# Mutating a nanobody against a HicA family toxin

The target is a HicA family addiction module toxin from Micromonosporaceae: MRRTDLIKKIHHAAVRAGTTFVLVREGGSHSIFRCGGQCIVVPRHREISEMTARGIMRDLDAVLGKDWWK

The starting nanobody, numbered sequentially rather than by an antibody scheme, is: EVQLVESGGGLVKPGGSLRLSCAASGRTSSSYTMAWFRQAPGKEREFVSAISGSGSTDYADSVKGRFTISRDNAKNSLYLQMNSLRAEDTAVYYCAARKLVIDGDGYYFLDYWGQGTLVTVSS

A model of the two together, with the target as the first chain:
């Protein structure tokens, strides 16, 4: 999955949920975001493995709604 | 173009309160997420609080229950009420405005930052 697609997906869902989506810190290999109070770590690679992307999206179920990413 | 100017910093004793203000010039709207960050000497800048255009709030665990973020869209202003201040809260506090812009298949953030206001918590 492209990193840009993952970030756009989260952004659109946060807008629909009326919650915050904030870049907290850029690290050397990862970006740290907060979405609705949930801290998530996103790799800085152009392509993110499907397992990693799915894990990040599932971590946001509580904030963005169950199965929001489907 | 947006310019952000913080005010309200100063010296306060532990347990005291301070209210920070951030005046925005130029066009800000409910589409911007507004936030406070802080940077203590020798440390990286850290997230403090954010508020969405719809009023939903987020707080770092270290400030939750003590700090309150608010915004006044009519006055184009952002506020941070800081209660029960501790020495660990000593930092330069920065106001930020952020908007994600979708550009074809990509995106970019429009980020605006203030110059900062110093808060010193000391006995």
């Amino acid at each position: 999955m492209r990193r840009t697609d993952l970030i756009k997906k989260i952004h659109h869902a946060a807008v629909r949920a009326g919650t915050t989506f904030v870049l907290v810190r850029e690290g050397g290999s990862h970006s740290i975001f907060r979405c609705g109070g949930q801290c998530i770590v996103v790799p800085r690679h152009r392509e993110i493995s499907e397992m990693t992307a799915r894990g990040i999206m599932r971590d946001l179920d509580a904030v963005l709604g169950k199965d929001w990413w489907k | 173009e947006v310019q952000l100017v913080e005010s309200g910093g100063g010296l306060v004793k532990p347990g005291g309160s301070l209210r920070l203000s951030c005046a925005a010039s130029g066009r800000t709207s409910s589409s911007y997420t507004m936030a406070w960050f802080r940077q203590a000497p020798g440390k990286e800048r850290e997230f403090v609080s954010a508020i969405s255009g719809s009023g939903s709030t987020d707080y770092a665990d270290s400030v939750k229950g003590r700090f309150t973020i608010s915004r006044d869209n009519a006055k184009n202003s952002l506020y941070l009420q800081m209660n029960s201040l501790r020495a660990e809260d000593t930092a330069v506090y920065y106001c930020a405005a952020r908007k994600l812009v979708i550009d074809g298949d990509g995106y970019y953030f429009l980020d605006y930052w203030g110059q900062g206001t110093l808060v010193t918590v000391s006995s």

All structures and binding effects here are computed estimates that only experiments could confirm.

## Round 1: p.Leu100Ala and p.Asp111Asn

May I ask whether p.Leu100Ala with p.Asp111Asn is bad news for predicted binding? Yes, very bad news.

In the binder's CDR3 loop, Leu100 rests against target His11, while Asp111 has no stable partner. The variant cannot be placed reliably, perhaps because alanine is too short to replace leucine's packing. The starting design stays.

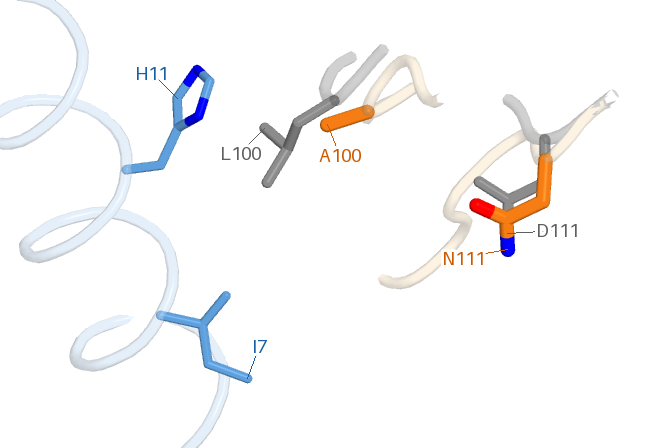
Mutations p.Leu100Ala and p.Asp111Asn on the earlier pose, with old side chains gray, new ones orange, and target Ile7 and His11 blue. These views use one predicted model apiece and draw its polar contacts as dashes; the text follows the consensus of the predictions, so the two can differ.

## Round 2: p.Phe109Tyr and p.Asp111Asn

Does p.Phe109Tyr with p.Asp111Asn bring stronger binding than the best design so far? No, predicted binding weakens.

Phe109, in CDR3, originally meets target Phe33. The mutations add a hydroxyl and remove a charge, but with no dependable pose, contacts cannot explain the loss. The pair is dropped.

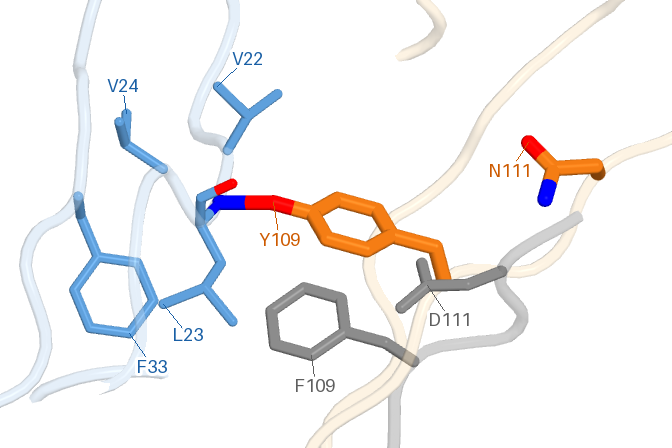
Mutations p.Phe109Tyr and p.Asp111Asn with target Val22, Leu23, Val24 and Phe33.

## Round 3: p.Leu100Ala and p.Phe109Tyr

Would the variant with p.Leu100Ala and p.Phe109Tyr bind more weakly or more strongly? Much more weakly, the prediction says.

The side chains touching target His11 and Phe33 both change, and the binder's placement becomes uncertain. Both Ala100 variants fare very poorly, suggesting that leucine's bulk matters, though neither isolates it. The starting design stands.

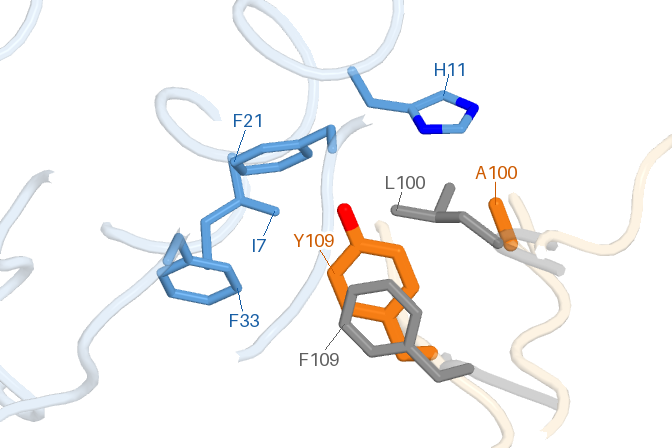
Mutations p.Leu100Ala and p.Phe109Tyr with target Ile7, His11, Phe21 and Phe33.

## Round 4: p.Asp58Asn and p.Tyr59Trp

Does the variant with p.Asp58Asn and p.Tyr59Trp lose affinity? Yes, much predicted affinity is lost.

Both CDR2 residues hold target Arg34, Asp58 by a salt bridge and Tyr59 by a backbone hydrogen bond. The rejected variant finds no clear pose, which could reflect the missing charge, the larger ring or both.

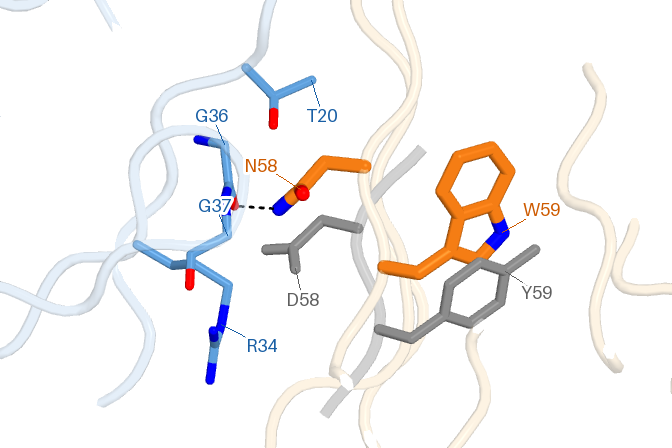
Mutations p.Asp58Asn and p.Tyr59Trp with target Thr20 and Arg34.

## Round 5: p.Ser31Thr and p.Phe109Tyr

What is the binding outcome of p.Ser31Thr with p.Phe109Tyr? A predicted improvement.

The binder's ring at 109 trades target Phe33 for Leu23, possibly because its new hydroxyl favors another position. Residue 31, in CDR1, makes no lasting contact in either form. Neither mutation earns separate credit, and both carry forward.

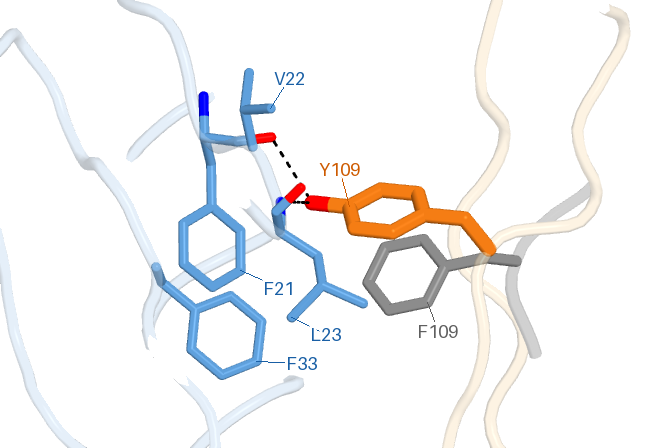
Mutation p.Phe109Tyr with target Phe21, Val22, Leu23 and Phe33.

## Round 6: p.Asp58Tyr and p.Arg98Met

Is p.Asp58Tyr with p.Arg98Met bad news for modelled binding? Yes, very bad news.

Binder Asp58 pairs with target Arg34 and touches Gly37, while CDR3's Arg98 hydrogen-bonds to the target's Leu23 backbone. Tyrosine cannot form that salt bridge, nor can methionine's side chain donate that bond. No reliable pose emerges, and both are discarded.

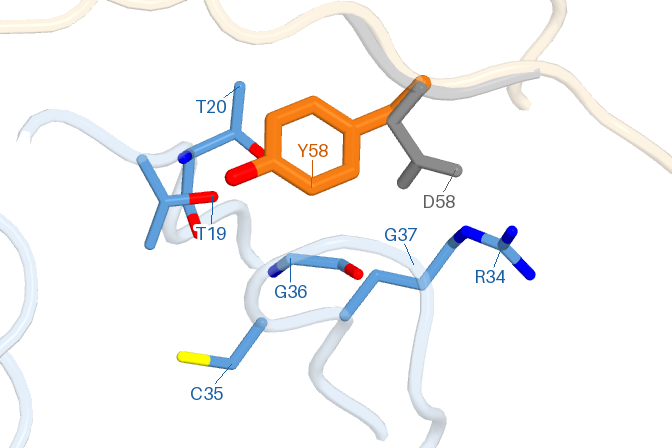
Mutation p.Asp58Tyr on the earlier pose, with target Arg34 and Gly37.

## Round 7: p.Ser56Asp and p.Tyr59Phe

Does p.Ser56Asp with p.Tyr59Phe bring stronger binding? No, predicted binding weakens sharply.

CDR2's Ser56 only grazes target Gly18, Thr19 and Thr20, and binder Tyr59 bonds to target Arg34 through backbone atoms that phenylalanine retains. A charge at 56 may be unwelcome, but the pose is too uncertain to tell. Neither is kept.

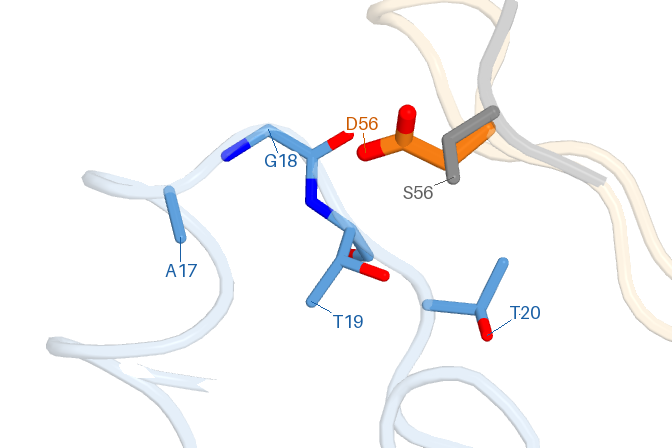
Mutation p.Ser56Asp on the earlier pose, with target Gly18, Thr19 and Thr20.

## Round 8: p.Arg98Ser

Would the p.Arg98Ser variant bind more weakly than the best design so far, or more strongly? More strongly, by prediction.

Arginine's hydrogen bond to the target's Leu23 backbone gives way to serine's faint touch on target Val22, so contacts alone do not explain the gain. Removing a bulky cation beside this hydrophobic strand may help. Ser98 carries forward.

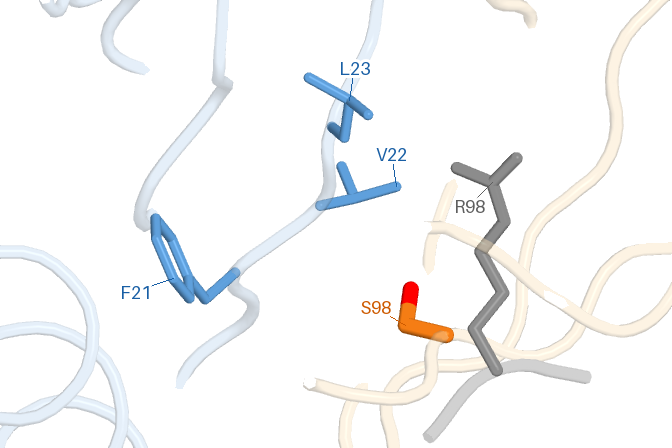
Mutation p.Arg98Ser with target Phe21, Val22 and Leu23.

## Round 9: p.Gly106Asp

Does the p.Gly106Asp variant lose affinity? Yes, computed affinity falls.

CDR3's Gly106 brushes target Thr4, whereas aspartate finds no regular partner. Binder Ser56, Leu100 and Tyr107 gain contacts with target Thr19, Ile7 and Arg3, respectively, but binder Thr33 loses its hydrogen bond to the target's Phe21 backbone. That loss may outweigh the gains. Glycine stays.

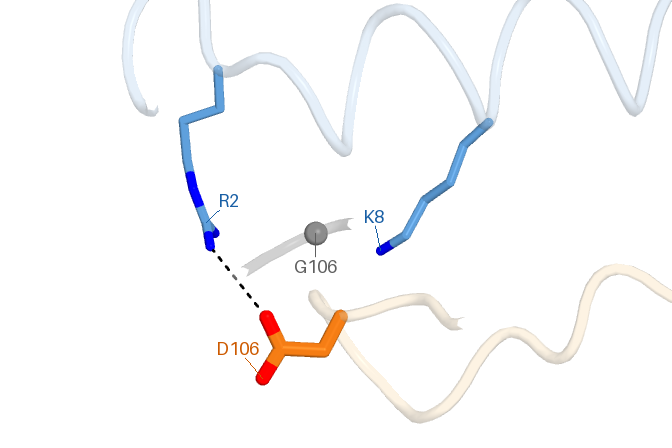
Mutation p.Gly106Asp, the old binder overlaid on the new pose, with target Arg2 and Lys8.

## Round 10: p.Ser56Tyr and p.Asp58His

What is the binding outcome of p.Ser56Tyr with p.Asp58His? A large predicted reduction.

A big ring replaces the serine skimming target Gly18 to Thr20, and histidine removes the negative charge facing target Arg34. Either could explain why no convincing pose appears. The pair is dropped.

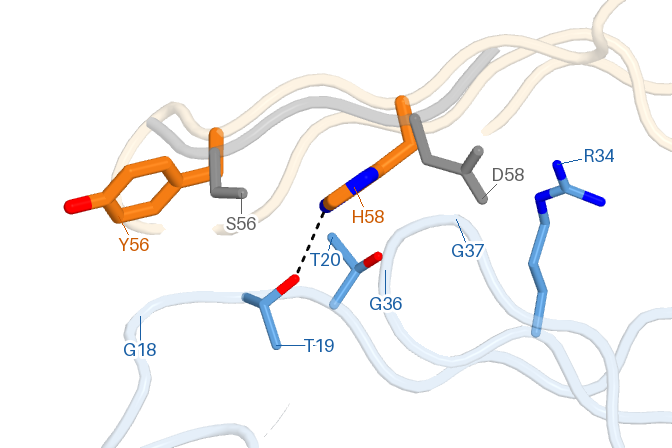
Mutations p.Ser56Tyr and p.Asp58His with target Gly18, Thr20 and Arg34.

## Round 11: p.Ser52Tyr and p.Gly106Tyr

May I ask whether p.Ser52Tyr with p.Gly106Tyr is bad news for expected binding? Yes, very much so.

CDR2's Ser52 hydrogen-bonds to the target's Gly18 backbone and nestles against its Thr19 and Thr20. Tyrosine may not fit there, while replacing glycine near target Thr4 may restrict CDR3. The variant has no trustworthy pose and is set aside.

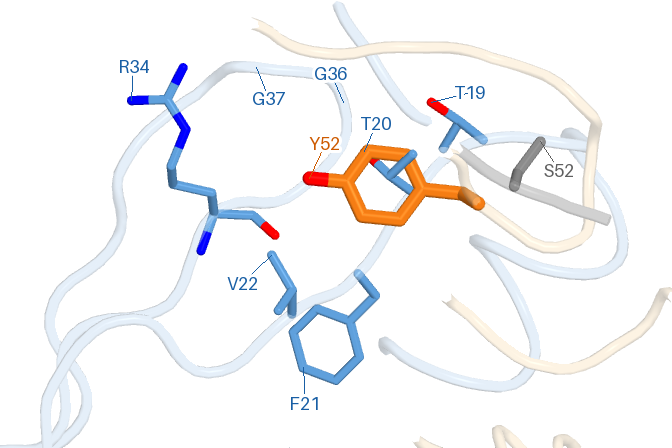
Mutation p.Ser52Tyr on the earlier pose, with target Thr19, Thr20 and Arg34.

## Round 12: p.Ser52Met and p.Tyr108Val

Does p.Ser52Met with p.Tyr108Val bring stronger binding? No, modelled binding weakens greatly.

Methionine lacks serine's hydroxyl for bonding to target Gly18. CDR3's Tyr108 only skims target Arg3, so position 52 is the likelier cause, although the unresolved pose leaves this open. Neither mutation is kept.

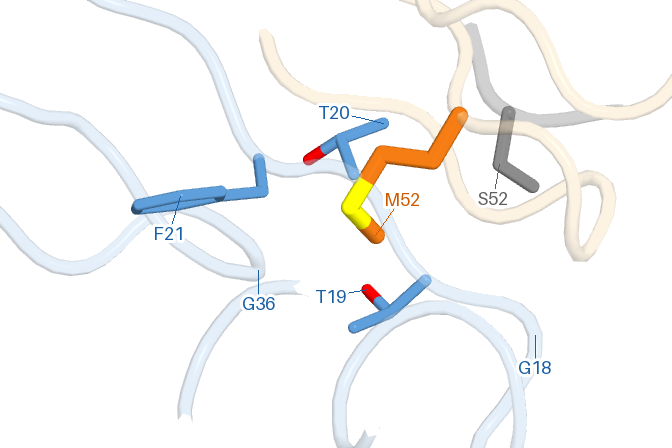
Mutation p.Ser52Met on the earlier pose, with target Gly18, Thr19 and Thr20.

## Round 13: p.Ser52Thr and p.Gly106Ser

Would the variant with p.Ser52Thr and p.Gly106Ser bind more weakly or more strongly? Far more weakly, as computed.

Binder Ser106 still brushes target Thr4, but Thr52 keeps only target Thr20, and the bond to target Gly18 passes to binder Ser56. In CDR1, Thr31 loses target Val15, and Thr33 loses target Thr20 and Phe21. Even an extra methyl at 52 may unsettle this fit, though Ser106 could contribute. Both are dropped.

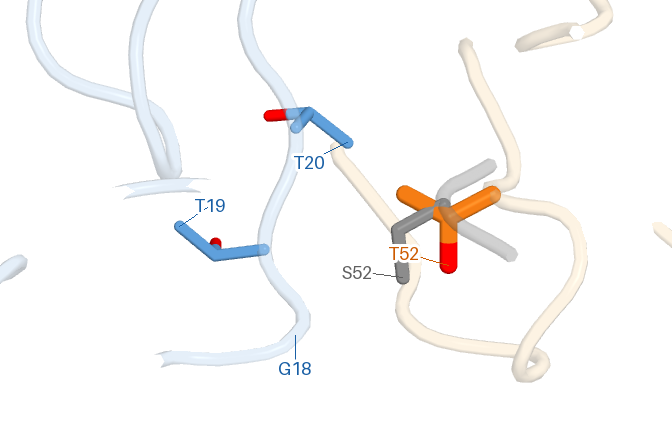
Mutation p.Ser52Thr with target Gly18, Thr19 and Thr20.

## Round 14: p.Thr31Asp and p.Ser52Asp

Does the variant with p.Thr31Asp and p.Ser52Asp lose affinity? Yes, predicted affinity drops steeply.

In the best design so far, Thr31 leans on target Val15 and Ser52 bonds to target Gly18. Aspartate probably suits neither a hydrophobic neighbor nor a backbone carbonyl. No firm pose results, and the pair is rejected.

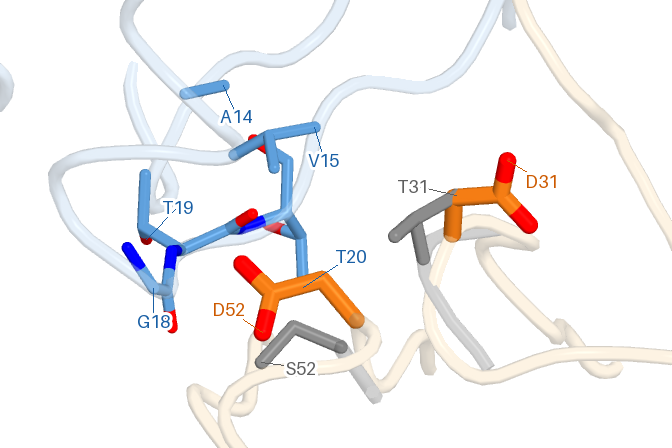
Mutations p.Thr31Asp and p.Ser52Asp on the earlier pose, with target Val15 and Gly18.

## Round 15: p.Asp58Thr

What is the binding outcome of p.Asp58Thr? A large computed reduction.

Threonine hydrogen-bonds to target Thr20 and touches Gly36, but gives up the salt bridge to target Arg34. The binder shifts, losing CDR1's contacts with target Val15, Thr20 and Phe21. The bridge seems to position more than its own loop, and Asp58 stays.

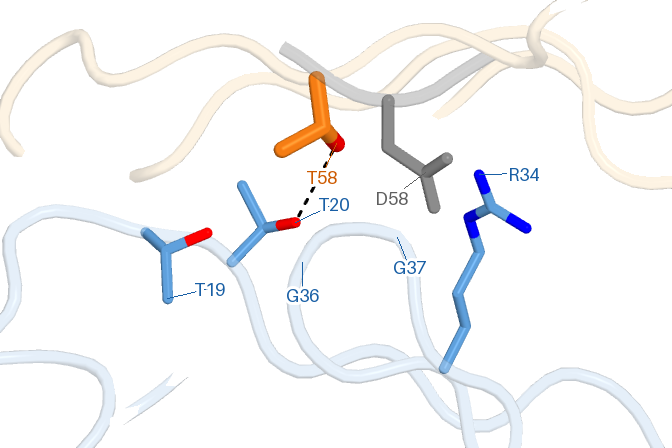
Mutation p.Asp58Thr with target Thr20, Arg34 and Gly36.

## Round 16: p.Asp58Asn

Is p.Asp58Asn alone bad news for predicted binding? Yes, very bad news.

Asparagine has nearly aspartate's shape and still hydrogen-bonds to target Arg34, so the missing charge probably matters. Binder Ser56 gains a bond to target Gly18, but Thr31, Thr33 and framework Phe37 lose contacts with target Val15, Phe21 and Val22, respectively. Aspartate remains.

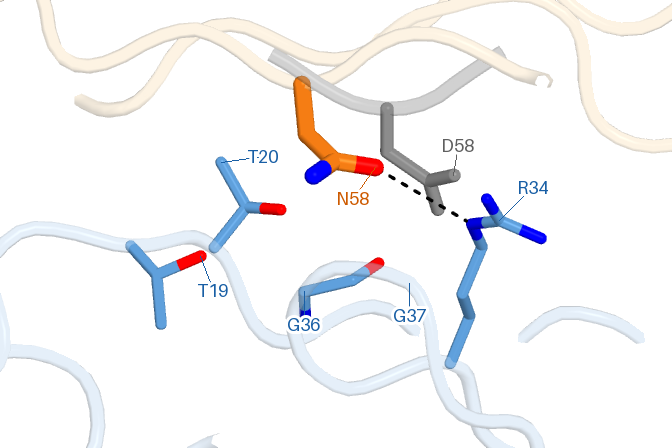
Mutation p.Asp58Asn with target Arg34, Gly36 and Gly37.

## Round 17: p.Tyr108Gln and p.Asp111Asn

Does p.Tyr108Gln with p.Asp111Asn bring stronger binding than the best design so far? Yes, much stronger binding is predicted.

Binder Gln108 gives up tyrosine's light touch on target Arg3. Asn111 hydrogen-bonds to the target's Leu23 backbone, plausibly because its amide can donate where aspartate cannot. Binder Leu100 now reaches target Lys8, while Tyr109 meets target His11 and bonds to the Phe21 backbone. CDR3 appears to settle more snugly, though neither mutation is isolated. Both are kept.

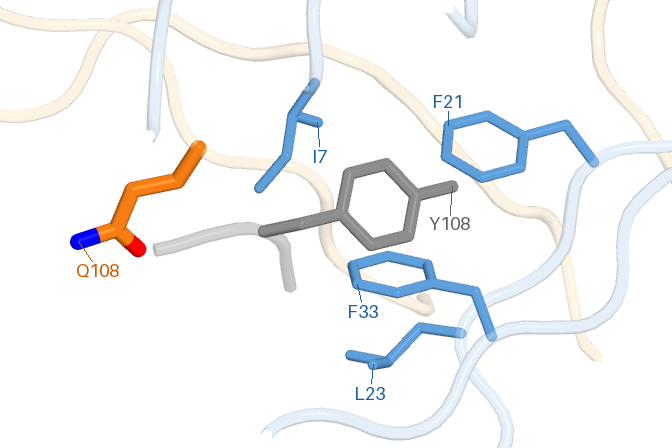
Mutation p.Tyr108Gln with target Ile7, Phe21, Leu23 and Phe33.

## What this target wants from a binder

The best design overall, predicted to bind far better than the start, carries p.Ser31Thr, p.Arg98Ser, p.Tyr108Gln, p.Phe109Tyr and p.Asp111Asn: EVQLVESGGGLVKPGGSLRLSCAASGRTSSTYTMAWFRQAPGKEREFVSAISGSGSTDYADSVKGRFTISRDNAKNSLYLQMNSLRAEDTAVYYCAASKLVIDGDGYQYLNYWGQGTLVTVSS

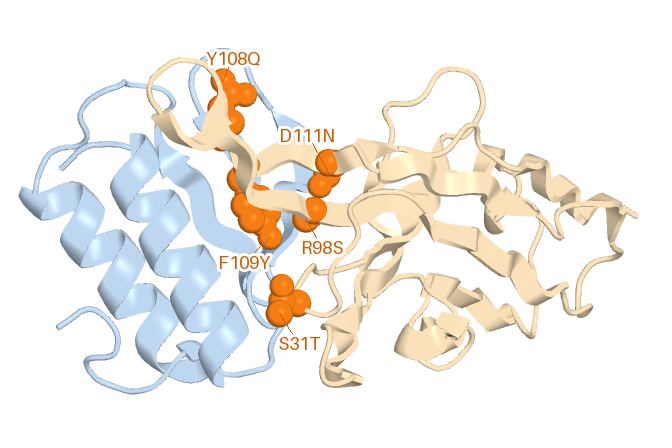
The final complex, with the target pale blue, the binder pale orange and side chains that differ from the start as orange spheres.

The predictions favor a negative charge at binder position 58, facing target Arg34, and small polar side chains that bond to the target's backbone: Ser52 and Ser54 to Gly18, Thr33 to Phe21, and Asn111 to Leu23. They also favor hydrophobic cover, with binder Phe37 and Phe47 over the strand's Val22 and Val24, Leu100 and Tyr107 against the target helix, and Tyr109 spanning helix and strand. At binder position 98, serine beats arginine.

They disfavor neutralizing binder Asp58, placing aspartate at 106 and, on the evidence of paired mutations only, enlarging Ser52 or Ser56 or shortening Leu100. New contacts do not rescue any variant seen to lose binder Thr33's hydrogen bond. Context matters too: binder Tyr109 and Asn111 together weaken predicted binding in the starting design, yet are favored alongside Thr31, Ser98 and Gln108.